# A minibinder interface on 5-formyltetrahydrofolate cyclo-ligase

The target is 5-formyltetrahydrofolate cyclo-ligase from unclassified Methanosarcinaceae.

Target sequence: MKQKIRNELRYKRERMSKTDVFAKSKHIAEALLSSGLFQKAESVFAYMDVRNEVHTAPFIRECLERKKKVALPKTIGSEMIFYPIDDLDNLVKGDFGIMEPDSIKSALVVPDENSLIIVPGIGFDRLGNRLGYGVGYYDKYLSKNKYMHLIGICFEEQLVGKIPAEDTDIPMDSVLTEKEWIFIKK

Starting binder: PTQEEYDEYMDNFLVKLFQVVMDIKFLRKRIAAAGGKATPEQQAKLAELFKKEFKLFEDLIKFLGQ

Predicted structure:
Amino acid sequence: MKQKIRNELRYKRERMSKTDVFAKSKHIAEALLSSGLFQKAESVFAYMDVRNEVHTAPFIRECLERKKKVALPKTIGSEMIFYPIDDLDNLVKGDFGIMEPDSIKSALVVPDENSLIIVPGIGFDRLGNRLGYGVGYYDKYLSKNKYMHLIGICFEEQLVGKIPAEDTDIPMDSVLTEKEWIFIKK
Amino acid sequence: PTQEEYDEYMDNFLVKLFQVVMDIKFLRKRIAAAGGKATPEQQAKLAELFKKEFKLFEDLIKFLGQ
């Protein structure tokens, strides 16, 4: 059952030290920044990490330094929407303790064929299936939008053998860990 | 400081330090990719980042001295 797998992987991730999280996140950021996908992208739709997820702030700040358009998600009720950001200093704490953009100051944006989307998850498999937090915000959002490439990022220990996939689940185009980048063949 | 205050401060400190260290690392990579000579703007940014790093340790020492 997906919930049992979620609980096991969440527990394992949450026991990682901060220094281990940062060291592994550094490698993921370096791989992203040196990739052709990043160089081609005009915009990056990312997320702010919580609870020992891959730490994304250094990657996001470097995106801004390289003049990529960056958007972060904000949840409003049952919906997830993306707002552009110019920096990381003006984020506010939203639901679930996640740092989010202040929607008063910006219009929302949607991804297009030049947008790279970075997606969190509790786990991934080598077929690109994602185990999210069980609410389906990303799957719902992605089903309505276009993008250049969808990257699931996680730590290597969050790769599992098989995740049961449902018809409404959106598979990743690739999965990136601190040790490897797995491109999913169609 | 209480153990709780210490733990909260150290978590914030580590996050901020990691950010500054990575900003320096990425700036140095951009300088190297452009031939190794920093522009005046890049030199100023690097100096700003070193000042931020110094300030973080200065504030840590002050916090630990309470």
């Amino acid at each position: 059952m997906k919930q049992k797998i979620r609980n096991e992987l969440r527990y394992k991730r949450e026991r990682m030290s901060k220094t281990d999280v940062f060291a592994k996140s550094k490698h993921i950021a370096e791989a992203l920044l040196s990739s052709g996908l990043f160089q081609k992208a005009e915009s990056v739709f990312a997320y702010m990490d919580v609870r020992n997820e891959v730490h994304t702030a250094p990657f996001i700040r470097e995106c801004l330094e390289r003049k990529k358009k960056v958007a972060l998600p904000k949840t409003i009720g049952s919906e997830m929407i993306f707002y552009p950001i110019d920096d990381l200093d003006n984020l506010v704490k939203g639901d679930f303790g996640i740092m989010e953009p202040d929607s008063i100051k910006s219009a929302l944006v949607v991804p297009d064929e030049n947008s790279l989307i970075i997606v969190p998850g509790i786990g991934f498999d080598r077929l690109g299936n994602r185990l999210g937090y069980g609410v389906g915000y990303y799957d719902k959002y992605l089903s309505k939008n276009k993008y250049m490439h969808l990257i699931g990022i996680c730590f290597e220990e969050q790769l599992v053998g098989k995740i049961p996939a449902e018809d409404t689940d959106i598979p990743m185009d690739s999965v990136l860990t601190e040790k490897e980048w797995i491109f999913i063949k169609k | 400081p209480t153990q709780e205050e210490y733990d909260e401060y150290m978590d914030n400190f580590l996050v901020k330090l990691f950010q500054v260290v990575m900003d320096i690392k990425f700036l140095r990579k951009r300088i190297a990719a452009a031939g190794g000579k920093a522009t005046p703007e890049q030199q100023a940014k690097l100096a700003e980042l070193f000042k931020k790093e110094f300030k973080l340790f200065e504030d840590l020492i002050k916090f630990l001295g309470q």

All structures here are computed, and so is every verdict on whether binding rises, falls or holds; nothing is measured.

## Around target Pro58

Step 1, Met22→Val, brings a large predicted loss. In the template, the best design so far, Met22 lies on the binder's first helix and rests against target Lys26 and Pro58. The variant has no reliable docked position. Valine is shorter and branches next to the backbone, so it may lack methionine's flexible reach.

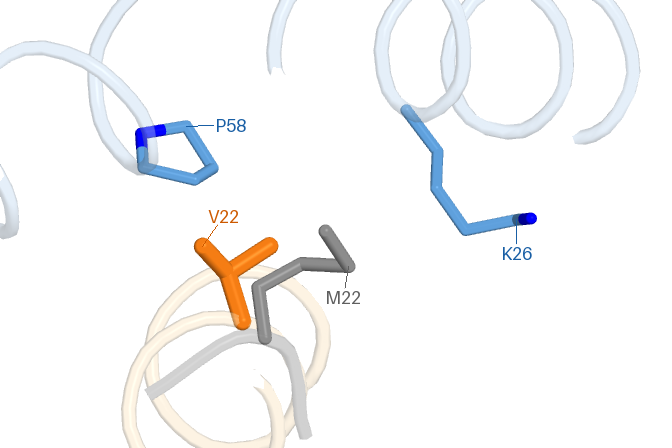
Met22→Val laid onto the earlier pose beside target Lys26 and Pro58, with the old side chain gray, the new one orange and target residues blue. Here and below, any dashes link polar atoms that lie close in one sampled model; some don't hold up in repeat predictions, and the text doesn't count them.

Step 2, Phe18→Tyr + Gln19→Met, is predicted to impair binding severely. Binder Phe18 sits against target Phe22, Lys26, His55 and Pro58, and Gln19 against Pro58 and Arg61. The pair adds a hydroxyl to the ring and removes a polar amide, and the complex cannot be modelled with confidence. Either replacement could be responsible.

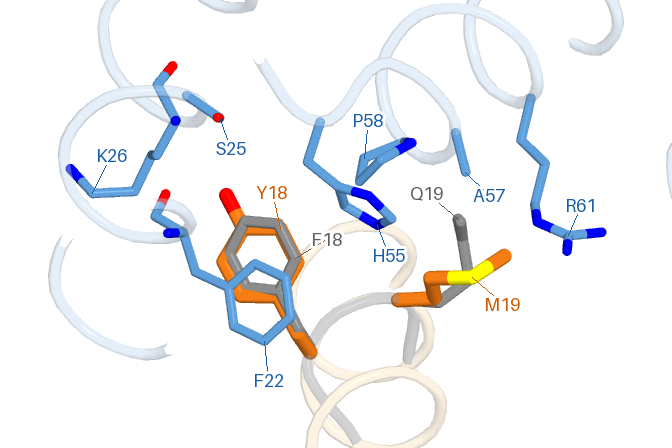
Phe18→Tyr + Gln19→Met laid onto the earlier pose, with target Phe22, Lys26, His55, Pro58 and Arg61.

With Gln19→Asp in step 3, the modelled interaction gets much stronger. Aspartate gives up glutamine's contact with target Arg61, stays against Pro58 and forms a hydrogen bond to His55. Further along the helix, binder Arg30 settles against target Glu62. A short carboxylate seems well placed to pair with the histidine ring, and Asp19 enters the template.

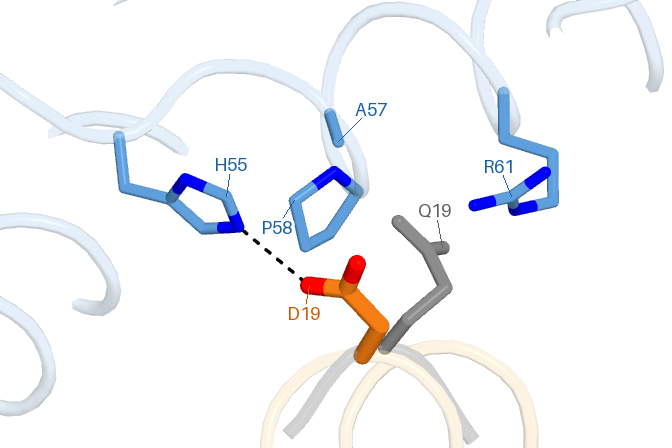
Gln19→Asp with target His55, Ala57, Pro58 and Arg61.

## Along the binder's first helix

Step 4, Leu14→Ala + Lys25→Tyr, gives a predicted gain. Binder Leu14 only grazes target Lys18 and Phe22, whereas alanine fits against Phe22. Binder Lys25 forms a salt bridge with target Glu30 but sits close to the equally positive Lys26. Tyrosine lies against both and hydrogen-bonds to Glu30, plausibly keeping a polar link without the repulsion. Binder Phe18 loses touch with target Lys26, and binder Lys29 loses a salt bridge to Glu30. This step cannot divide the credit, and both replacements are carried forward.

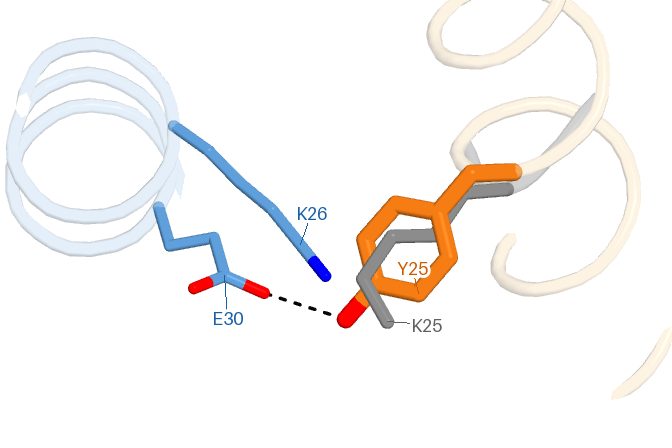
Lys25→Tyr with target Lys26 and Glu30.

Val15→Thr, step 5, leaves predicted binding about the same. The two side chains are similar in shape and both lean on target Phe22, so the hydroxyl appears to add little. The template keeps valine.

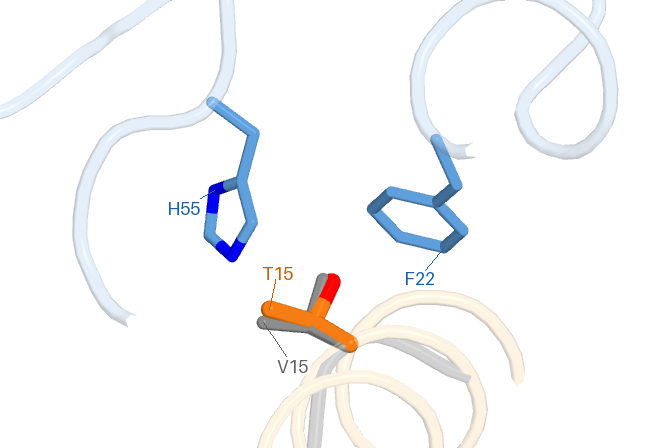
Val15→Thr with target Phe22 and His55.

Step 6, Asp23→Trp, is expected to enhance affinity. Aspartate's salt bridge with target Arg61 gives way to an indole ring lying against Arg61 and Glu65. Binder Phe26 leaves target Pro58 and picks up Ala29 and Glu30, while binder Arg30 comes near the like-charged target Arg66. Long charged side chains offer nonpolar surface along their stems, and covering it may be worth more than an exposed ion pair. Trp23 joins the template.

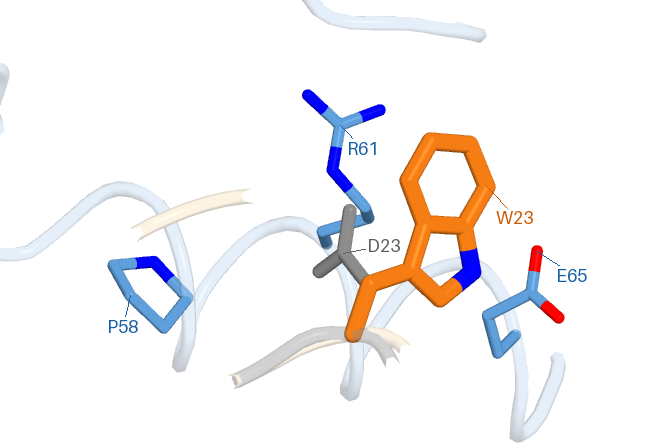
Asp23→Trp with target Pro58, Arg61 and Glu65.

In step 7, Phe26→Met makes the modelled interaction weaker. The binder's phenyl ring spans target Ala29, Glu30, Leu33 and Glu62, but methionine reaches only Leu33 and Glu62. Being hydrophobic is apparently not enough without the ring's breadth, and Phe26 stays.

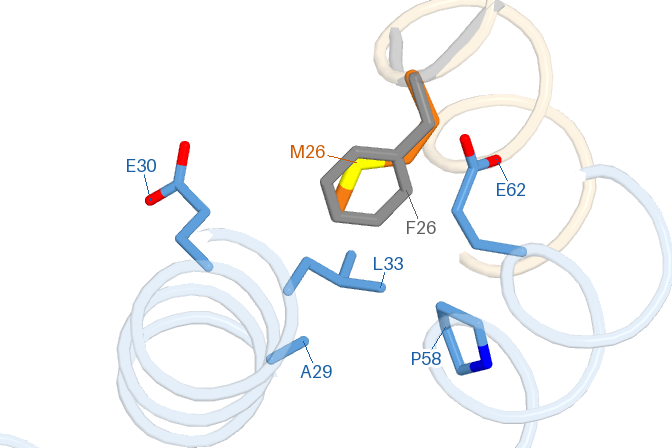
Phe26→Met with target Ala29, Glu30, Leu33, Pro58 and Glu62.

Step 8, Asp11→His, has no clear effect on predicted binding. Binder Asp11 just brushes target Lys18, and histidine makes a hydrogen bond to it. A bond to a flexible lysine at the edge of the site may do little more than replace one to water. The replacement is not kept.

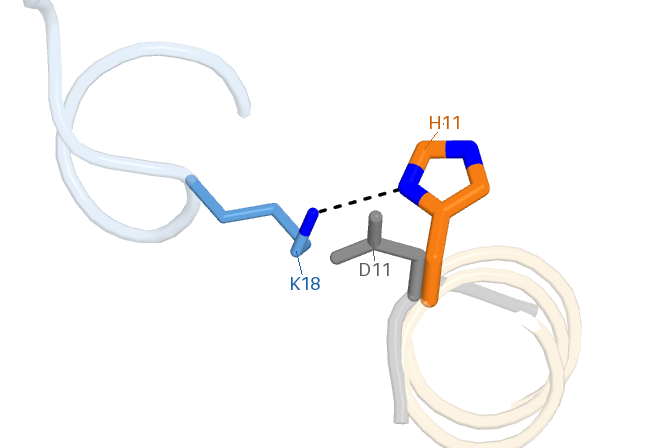
Asp11→His with target Lys18.

## Around target Glu62 and Glu65

Arg30→Tyr, step 9, is expected to reduce affinity sharply. Binder Arg30 rests on target Glu62 and forms salt bridges with Glu62 and Glu65, despite the nearby Arg66. Tyrosine keeps no lasting contact with the target. This acidic patch seems to need a positive partner, so arginine is retained.

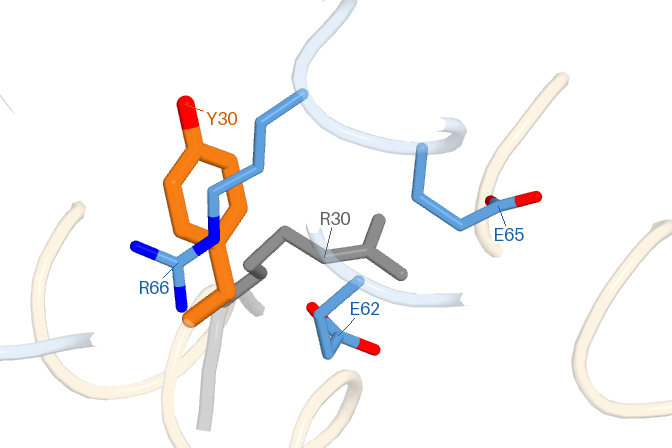
Arg30→Tyr with target Glu62, Glu65 and Arg66.

Step 10 combines Trp23→Glu + Arg30→Lys, and the result is a large predicted loss. The template's contacts from Trp23 to target Arg61 and Glu65, and from Arg30 to the glutamates, have no dependable counterpart because the variant's placement is uncertain. Glu23 removes the ring and may repel target Glu65, while lysine keeps the charge but lacks arginine's broad guanidinium group. With both changed, lysine's own effect is unknown.

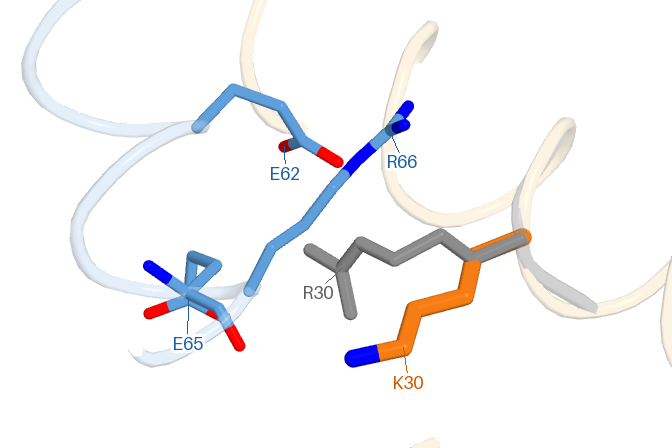
Arg30→Lys laid onto the earlier pose, with target Glu62, Glu65 and Arg66.

The modelled interaction gets far weaker with Arg30→Glu in step 11, and no trustworthy complex emerges. In the template's pose, the new carboxylate would face target Glu62 and Glu65, probably turning attraction into repulsion. Target Arg66 does not appear to compensate, and the template is unchanged.

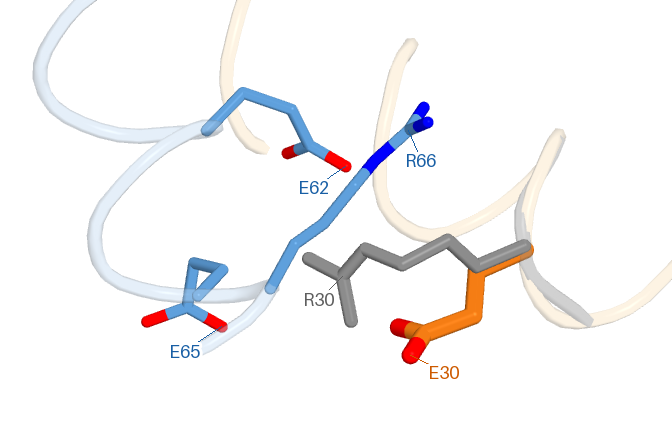
Arg30→Glu laid onto the earlier pose, with target Glu62, Glu65 and Arg66.

## The target helix from Phe22 to Leu33

Step 12 tries Val15→Thr on the template that now carries Trp23, and predicted binding is essentially unchanged. Valine rests on target Phe22, while threonine only skims Phe22 and His55. That the looser contact costs so little suggests a minor role for this position. Valine remains.

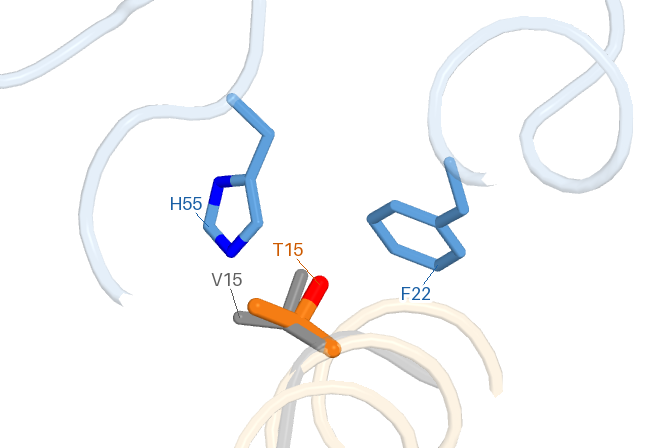
Val15→Thr with target Phe22 and His55.

Step 13, Phe26→Asn, is predicted to impair binding greatly. Asparagine touches only target Glu62, abandoning Ala29, Glu30 and Leu33, and binder Tyr25 no longer lies against Glu30. Being small and polar, it probably covers this surface even less well than methionine. The template keeps its phenylalanine.

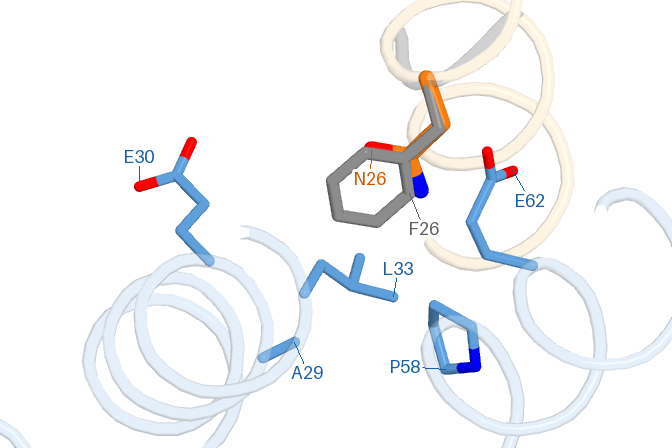
Phe26→Asn with target Ala29, Glu30, Leu33, Pro58 and Glu62.

A large predicted loss follows Phe18→Tyr + Met22→Ile in step 14. Tyrosine keeps the ring's contacts with target Phe22, His55 and Pro58, and adds hydrogen bonds to the backbone of target Phe22 and Lys26. Isoleucine, like methionine, meets target Lys26 and Pro58. The contacts do not explain the outcome. A poorly accommodated hydroxyl would fit step 2, and unfavorable branching would fit step 1, but neither replacement is isolated. Both are dropped.

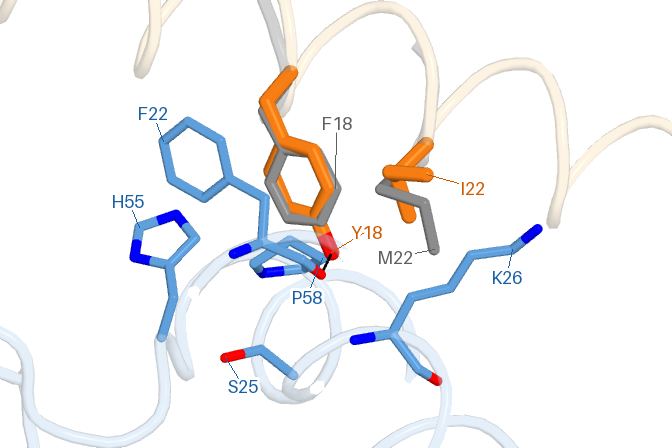
Phe18→Tyr + Met22→Ile with target Phe22, Lys26, His55 and Pro58.

Step 15, Tyr25→Lys, is expected to reduce affinity. Tyrosine's packing and hydrogen bond with target Glu30 are exchanged for a salt bridge, and a positive charge again sits beside target Lys26. Binder Phe26 regains contact with target Pro58. This reversal supports a contribution from tyrosine in step 4, though it leaves Ala14's share open. Tyr25 is retained.

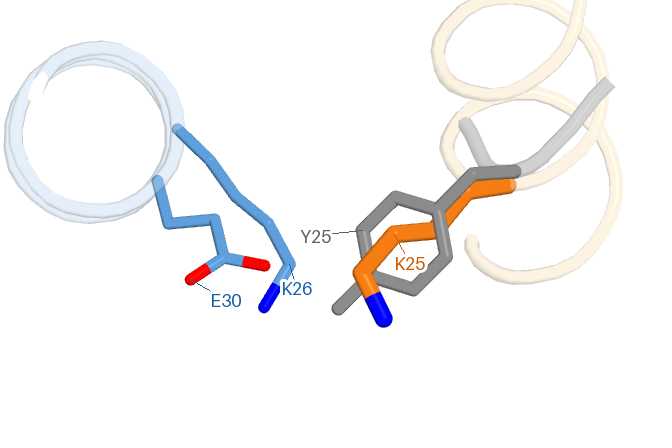
Tyr25→Lys with target Lys26 and Glu30.

## The whole interface

The best design is the template from step 6, carrying Leu14→Ala + Gln19→Asp + Asp23→Trp + Lys25→Tyr. It is predicted to bind far more strongly than the starting binder, with a confidently modelled interface.

Final binder: PTQEEYDEYMDNFAVKLFDVVMWIYFLRKRIAAAGGKATPEQQAKLAELFKKEFKLFEDLIKFLGQ

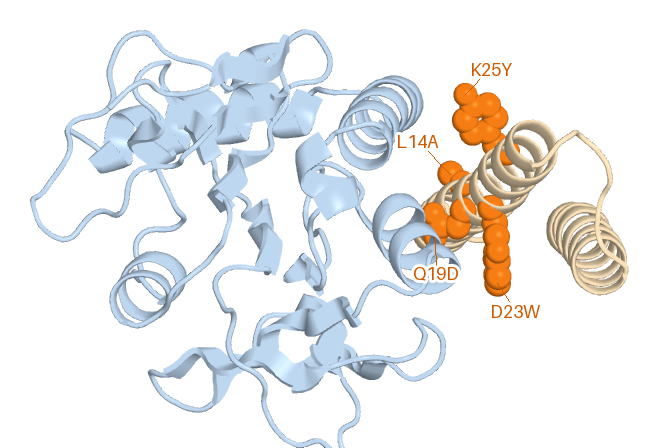
The final complex, with the target pale blue, the binder pale orange and side chains that differ from the start as orange spheres.

The predictions favor a helix with a hydrophobic center. Binder Phe18 meets target Phe22, His55 and Pro58, unbranched Met22 reaches target Lys26 and Pro58, and Phe26 supplies a broad ring across target Ala29, Glu30, Leu33 and Glu62. On the flanks, they favor tryptophan at binder position 23 over target Arg61 and Glu65, and neutral tyrosine at 25 beside target Lys26 and Glu30. The favored polar anchors are Asp19 for target His55 and Arg30 for target Glu62 and Glu65. Binder positions 11 and 15 tolerate the replacements tried.

The predictions argue against valine at binder position 22, lysine at 25, a slimmer or polar side chain at 26, and tyrosine or glutamate at 30. Tyrosine at 18, methionine at 19, isoleucine at 22, glutamate at 23 and lysine at 30 warrant caution, though each appears only as half of an unfavorable pair.